Side-chain changes in a minibinder against DosR

A protein surface that mixes hydrophobic side chains with charged ones poses an awkward problem: a binder must cover the greasy parts without leaving charges cut off from both water and partners. The site considered here, on the transcriptional regulatory protein DevR (DosR) from Nocardia, was such a surface. Every structure and binding outcome below came from computation, and nothing was measured.

The target sequence was: MSTTSHRGSGRSRPASARRVRVLLVDKERAVRRAVRDLLDLDPAVSVAGEAATLAKGRLLIAELRPDVVILEPQLPDGDGLELCRSVPADAATRFLILTSDVSAGAMLDAVGAGAAGYIVKDLTGLALADSVKAVAAGESYLDGHATPVLMREFRRRALAER

The starting minibinder, 93 residues long, was: PSLYERVKEAKEKVDGLKTYEEIMKAAEEAYEEVYKEVEGDEYLQNSAKFFFDIAKYVLKKAKDDLKRMQKILKNFLSGLMVVAEYWDKKQAQ

This is the structural model for those sequences.
């Protein structure tokens, strides 16, 4: 909605915009550190927690109720997409996959699990905070690596059915 | 020395770097060395690039804060050490 600025008395202060609360789930501390450094530059985003495992991720989703989970599916104690599958479709928490896996199969698995976005860990840093905000607002996000891979796989399956 | 040890040595020298230009050059040199060394492993090359893309962006935003730049560079080199560790293990198999 375009906001028509209200010109009232001017004595009331507008409420601060609520920050998008992010949970980072990735086994690699170096990855979580890098993502936190990047997201901390954007005042509209807050890193509310971190998890190195599926089990801890599950606990923190329940405890923190984040707006967005940035998720690497390859976790030491199982498939991280189980976190995505276990959240009800009408829940507010959204999942943004951040992984080095460029395969069409992994991307399809993530979409099938209900992930709102997929980003390959070979991206420029500028897209991540924007994708987090878009996903929190209910949009879907595929980066420039994922889009062509999914389109080629869709075309391949369509041709094989002919 | 192993790729891991070479990156670790670069990390140990970070506090001697005093300008944005020196720090960015160190990041670029370490990235290029690791990226070239792990050629043939797309996962490791993607990981190295991921760390470098973030470091490059965040360092640019921290140009006026030497201590912050040095911390960012150390964190980046720690990320490259993880890439190097996986590579060294792969080569030993």
């Amino acid at each position: 909605m375009s906001t028509t600025s209200h010109r009232g008395s001017g004595r009331s202060r507008p409420a601060s915009a609520r920050r998008v609360r992010v949970l980072l789930v990735d086994k690699e501390r170096a990855v979580r550190r890098a993502v936190r450094d990047l997201l901390d530059l954007d005042p509209a985003v807050s890193v509310a927690g971190e998890a190195a495992t599926l089990a801890k991720g599950r606990l923190l989703i329940a405890e923190l109720r984040p707006d967005v989970v940035i998720l690497e599916p390859q976790l030491p104690d199982g498939d991280g997409l189980e976190l995505c599958r276990s959240v009800p479709a009408d829940a507010a928490t959204r999942f943004l996959i951040l992984t080095s896996d460029v395969s069409a199969g992994a991307m399809l698995d993530a979409v099938g699990a209900g992930a709102a976005g997929y980003i390959v860990k070979d991206l420029t840093g500028l897209a991540l905070a924007d994708s987090v905000k878009a996903v929190a607002a209910g949009e879907s996000y595929l980066d420039g690596h994922a889009t062509p891979v999914l389109m080629r796989e869709f075309r391949r399956r369509a041709l094989a059915e002919r | 020395p192993s790729l891991y040890e070479r990156v670790k040595e670069a990390k140990e020298k970070v506090d001697g770097l005093k300008t944005y230009e020196e720090i960015m050059k160190a990041a670029e040199e370490a990235y290029e060395e690791v990226y070239k060394e792990v050629e043939g492993d797309e996962y490791l090359q993607n990981s190295a690039k991921f760390f470098f893309d973030i470091a490059k962006y965040v360092l640019k935003k921290a140009k006026d804060d030497l201590k912050r730049m040095q911390k960012i560079l150390k964190n980046f080199l720690s990320g490259l050490m993880v890439v190097a560790e996986y590579w060294d293990k792969k080569q030993a198999q």

The binder faced the target with its third and fourth helices. Each mutant carried changes to the binder and was compared with its parent, the best design up to that point.

Introducing F to Y at position 50 and G to D at position 79 was predicted to lower binding sharply. In the parent, F50 on helix 3 lay against target V31, L98 and K121, while G79 on helix 4 grazed target A30. The mutant could not be placed reliably and was dropped. Burying either a hydroxyl or a carboxylate may have been costly.

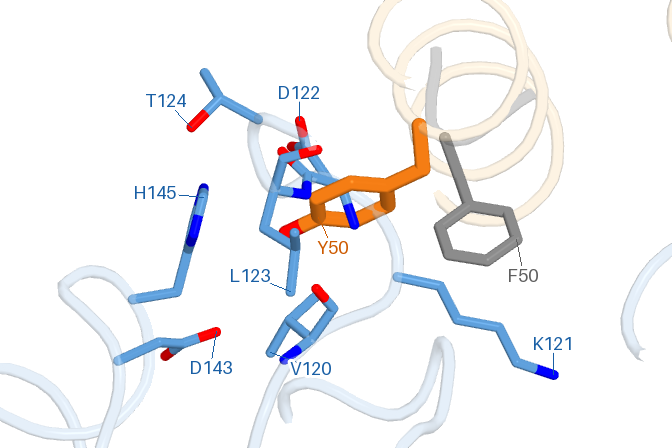
F to Y at position 50, overlaid on the parent's pose, with the old side chain gray, the new one orange and target residues including K121, D122 and L123 blue. Throughout, dashed lines are the polar contacts of just the one model drawn; the text goes by what most predictions agree on, which may be fewer bonds.

After S to G at position 47 and Y to V at position 86, modelled binding was greatly reduced, and the parent stayed. Binder S47 had hydrogen-bonded to target S100, and binder Y86 to target E28. Neither replacement side chain could make such a bond, a plausible cause, although no dependable structure emerged to check it.

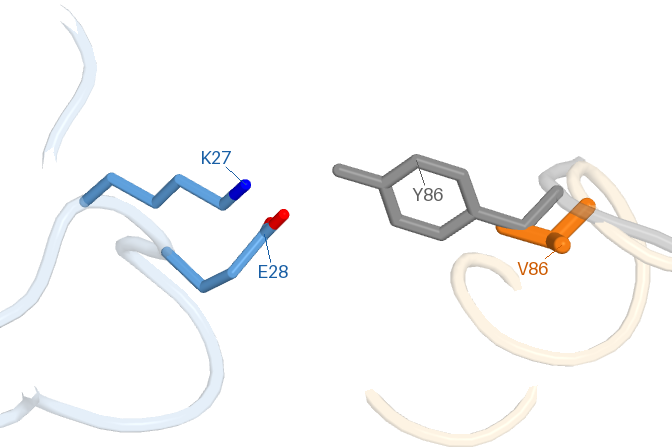
Y to V at position 86, near target K27 and E28.

Predicted affinity with K to M at position 61 and G to K at position 79 fell far below the parent's, so neither was kept. Binder K61 had rested on target L41. The mutant's placement was uncertain, but a lysine at 79 might have crowded target A30 or been repelled by target R33.

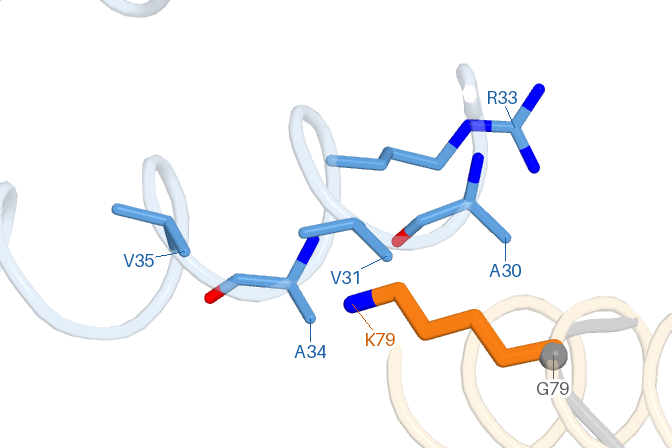
G to K at position 79, overlaid on the parent's pose beside target A30, R33 and A34.

By the model's reckoning, the mutant with G to N at position 79 and Y to K at position 86 was a far stronger binder, and it became the parent. Where glycine had offered almost nothing, N79 sat against target A30 and hydrogen-bonded to its backbone and to target R33. K86 replaced the tyrosine's hydrogen bond to target E28 with a salt bridge. Elsewhere, binder V82 met target A30, while binder F50 lost touch with target V31 and L98. The new polar pairings probably outweighed that loss, though their separate shares were unknown.

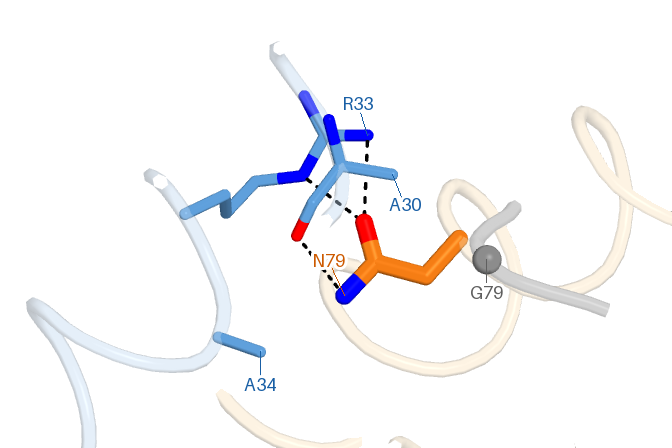
G to N at position 79, with target A30, R33 and A34.

The computed verdict on K to R at position 61 and D to N at position 65 was a gain, and both were carried forward. R61 leaned on target L41 as the lysine had, and loop position 65 made no lasting contact in either form. The contacts did not explain the improvement.

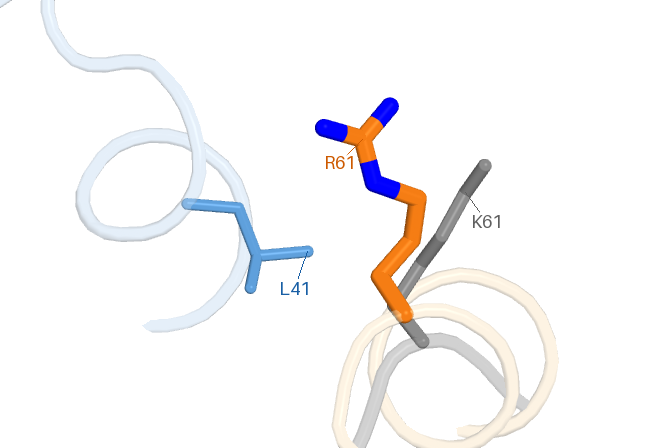
K to R at position 61, beside target L41.

Introducing I to L at position 54 and I to K at position 72 was expected to weaken binding severely. L54 kept the isoleucine's contacts with target A34 and L38 and added G125. K72 stayed against target D37 and formed a salt bridge with it, and binder V58 also reached that aspartate. The parent was retained: added contacts need not mean a better design, and these gave no clear reason for the loss.

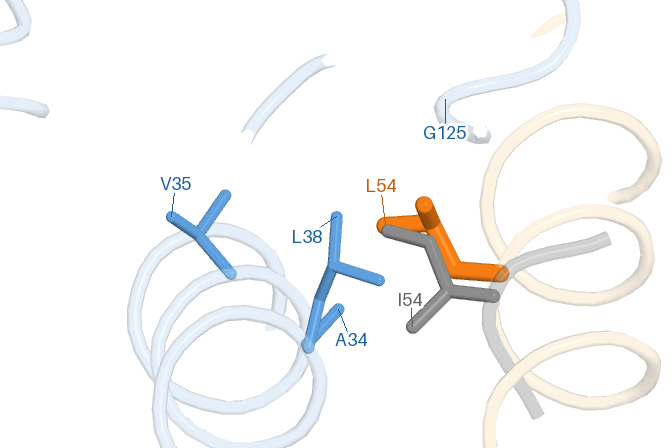
I to L at position 54, among target A34, L38 and G125.

Predicted binding after N to W at position 75 and N to I at position 79 was much reduced, and the mutant was set aside without a trustworthy pose. Binder N75 had lain against target R33 and D37, hydrogen-bonding to the latter, while N79 had bonded to target A30 and R33. Hydrophobic replacements probably left these polar groups without partners.

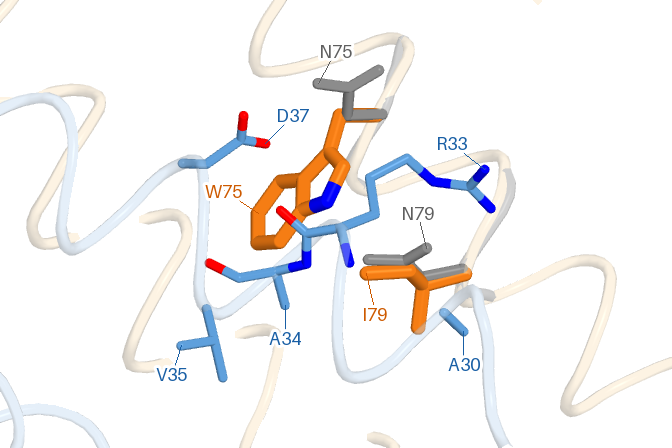
N to I at position 79 and N to W at position 75, overlaid on the parent's pose near target A30, R33 and D37.

The affinity estimate for F to Y at position 50 with R to I at position 61 showed a steep decline, so the parent stood. Y50 still touched target K121, and I61 still touched target L41, leaving the decline unexplained. Tyrosine at 50 had again appeared in a poor mutant, but again with a companion change that could have been responsible.

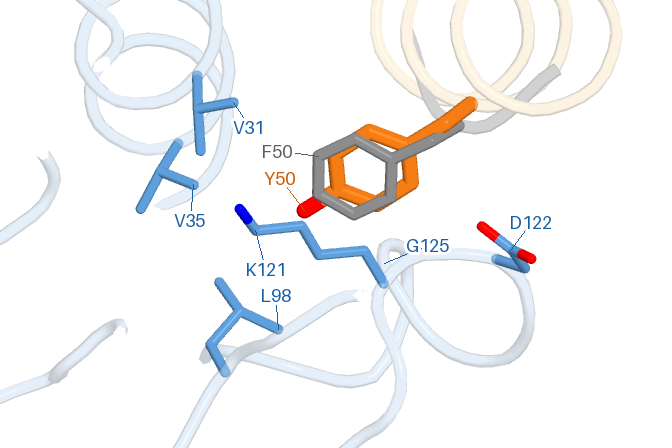
F to Y at position 50, with target V31, L98, K121 and D122.

The model rated the mutant with F to I at position 51 and N to E at position 79 a far weaker binder, and found no convincing placement for it. The ring of binder F51 had covered target A30, V31 and A34. Isoleucine may have covered them less well, and glutamate lacked the amide that can donate a hydrogen bond to a backbone carbonyl. Both were discarded.

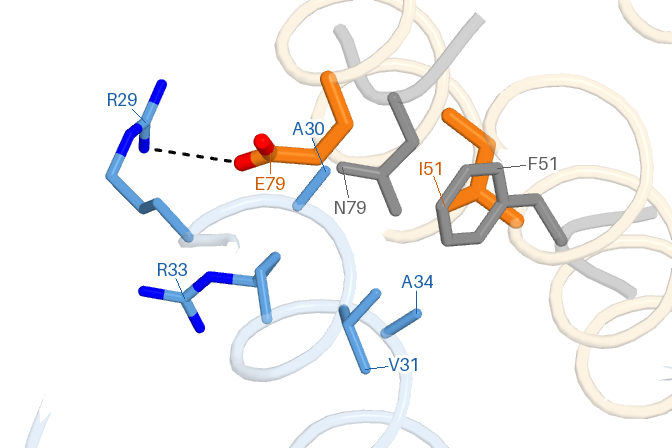
N to E at position 79 and F to I at position 51, near target A30, V31, R33 and A34.

The prediction for V to N at position 58 and N to L at position 79 was a large loss, and neither was adopted. Binder V58 had nestled against target L38 and L41. With no reliable structure, one reading was a mismatch in both directions: an amide facing leucines, and a leucine where an amide had made hydrogen bonds.

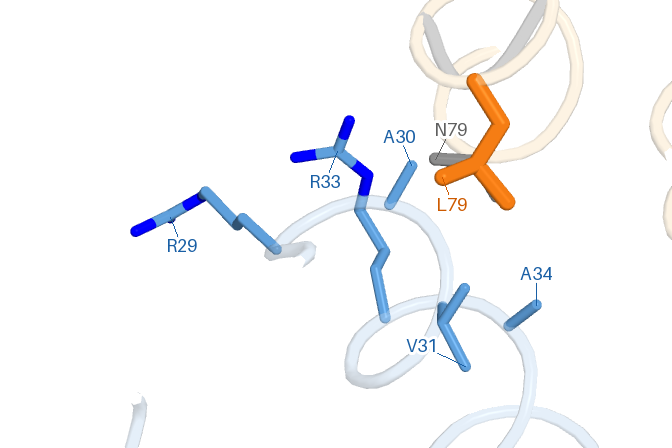
N to L at position 79, overlaid on the parent's pose near target A30, R33 and A34.

Introducing Y to F at position 57 and S to A at position 78 was predicted to leave binding about the same, and the parent was kept. F57 held on to target L38 and L41 but lost L126, while position 78 only brushed target R33 either way. Neither hydroxyl seemed essential.

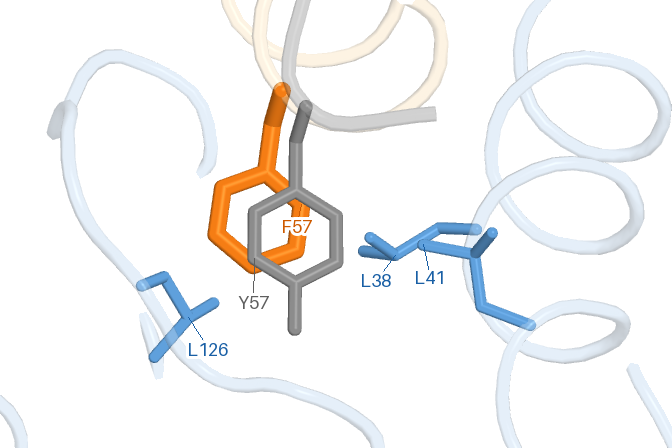
Y to F at position 57, with target L38, L41 and L126.

After F to Y at position 51 and V to L at position 58, computed binding dropped heavily, and the mutant was rejected. Y51 still covered target A30, V31 and A34. L58 kept target L41 but traded L38 for D37, against which binder N75 no longer packed. A hydroxyl on a nonpolar patch, or extra bulk at 58, could have disturbed the fit.

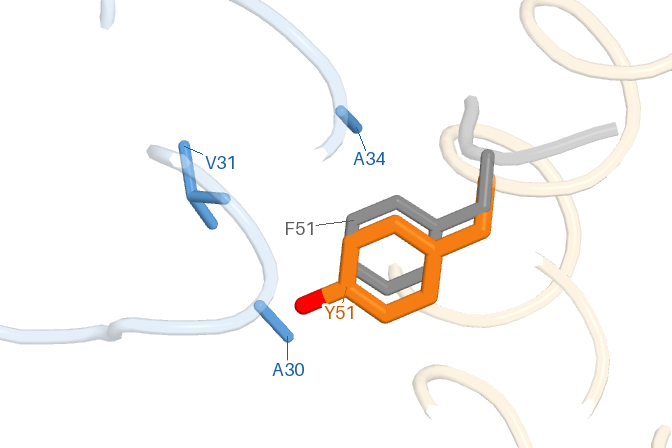
F to Y at position 51, against target A30, V31 and A34.

Modelled affinity with I to V at position 54 and R to W at position 61 was far below that of the parent, which remained in place. V54 still met target A34 and L38, and W61 still met target L41. The contacts therefore offered no explanation, though a shorter side chain at 54 might have filled the space less snugly.

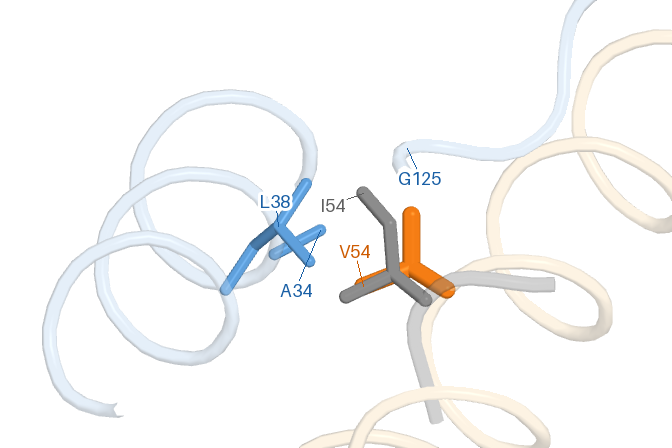
I to V at position 54, with target A34, L38 and G125.

By the model's reckoning, A to L at position 62 with V to E at position 82 gave a stronger binder, which became the parent. From its loop, L62 reached target L41, where alanine had made no stable contact. E82 stayed against target A30, hydrogen-bonded to its backbone and formed salt bridges with target R29 and R33. Binder Y43 also gained a hydrogen bond to target E28. Better hydrophobic cover and better charge matching could each have helped.

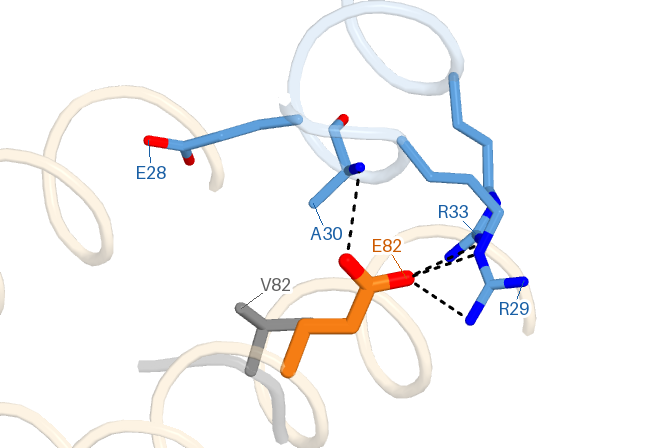
V to E at position 82, among target E28, R29, A30 and R33.

The computed call for V to A at position 58 and D to G at position 64 was essentially no difference, so neither was taken forward. A58 lost target L38 and only skimmed L41, and loop position 64 had no persistent contact before or after. The valine's packing was apparently dispensable in this parent, perhaps because binder Y57 and L62 covered the same leucines.

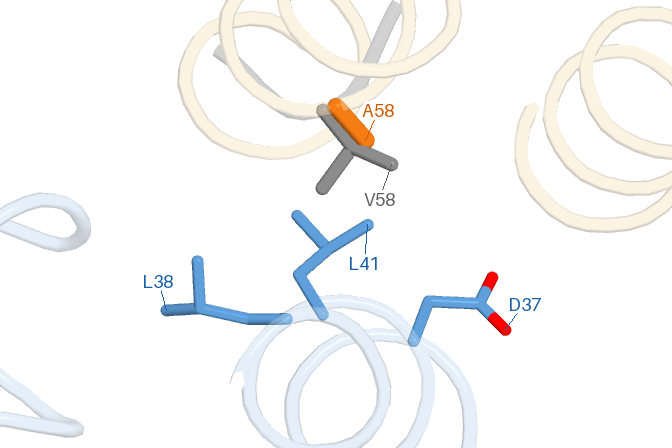
V to A at position 58, near target D37, L38 and L41.

Introducing F to E at position 50 and S to Y at position 78 was predicted to lower binding, and the parent held. The phenylalanine had lain along target K121, whereas E50 made only glancing contact with target K121 and D122 and formed no salt bridge. Y78 settled against target R33 more fully than serine had. Lost packing at 50 may have outweighed any benefit there.

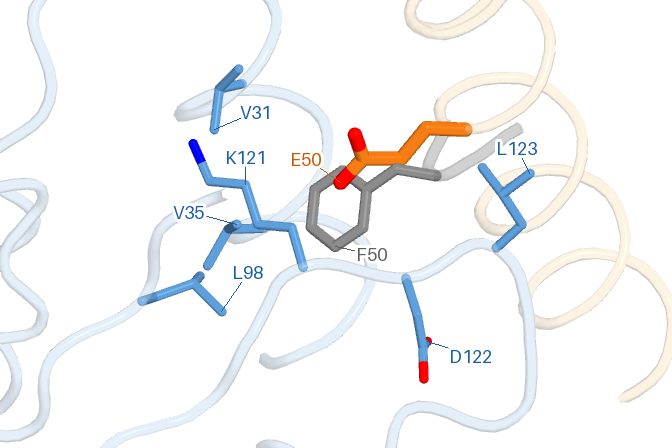
F to E at position 50, with target V31, L98, K121 and D122.

Expected binding after Y to I at position 57 and N to E at position 75 was reduced, and both were left behind. I57 kept target L38 and gained G125, but lost L41 and L126. E75 still touched target R33 but put a negative charge beside target D37, where there had been a hydrogen bond. Binder R61 gained a bond to the backbone of target L41, yet binder L62 left that leucine and E82 lost its salt bridge to target R33. Repulsion and thinner hydrophobic cover were both plausible causes.

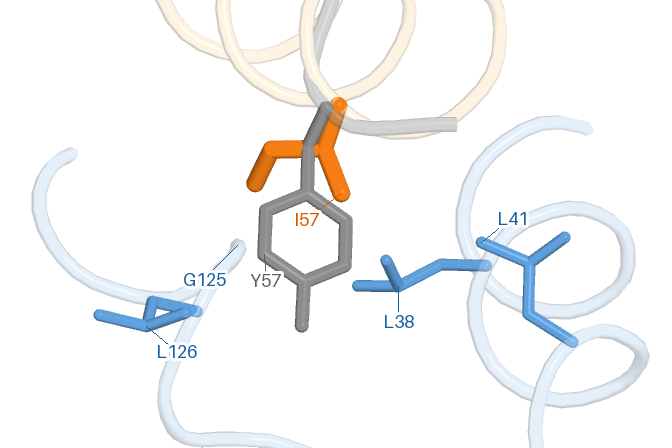
Y to I at position 57, with target L38, L41, G125 and L126.

The best design overall was thus the parent carrying R61, L62, N65, N79, E82 and K86. It was predicted to bind far better than the start, with a confidently modelled interface.

Its sequence was: PSLYERVKEAKEKVDGLKTYEEIMKAAEEAYEEVYKEVEGDEYLQNSAKFFFDIAKYVLKRLKDNLKRMQKILKNFLSNLMEVAEKWDKKQAQ

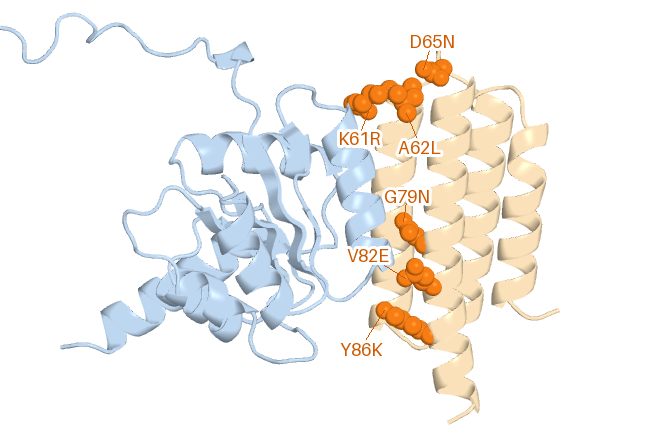
The whole final complex, with the target pale blue, the binder pale orange and side chains that differ from the start as orange spheres.

Taken together, the predictions favored a largely hydrophobic face on and just after binder helix 3. F51 covered target A30, V31 and A34, I54 met target A34, and F50 lay along target K121. Binder Y57, V58, R61 and L62 gathered around target L41, with Y57 and V58 also covering L38. Phenylalanine at 57 and alanine at 58 were tolerated.

On helix 4, the predictions favored polar side chains matched to their neighbors: asparagine at 75, alongside I72, for target D37; asparagine at 79 for target R33 and the A30 backbone; glutamate at 82 for target R29 and R33; and lysine at 86 for target E28, which binder Y43 also engaged.

They disfavored mutants with charged or bulky hydrophobic residues at 75 or 79, hydrophobic replacements at 61, leucine or asparagine at 58, or any of the tested substitutes for F50, F51 and I54. Because changes always came in pairs, these warnings remained inferences, best supported at position 79, where every charged or hydrophobic replacement belonged to a mutant predicted to bind far worse.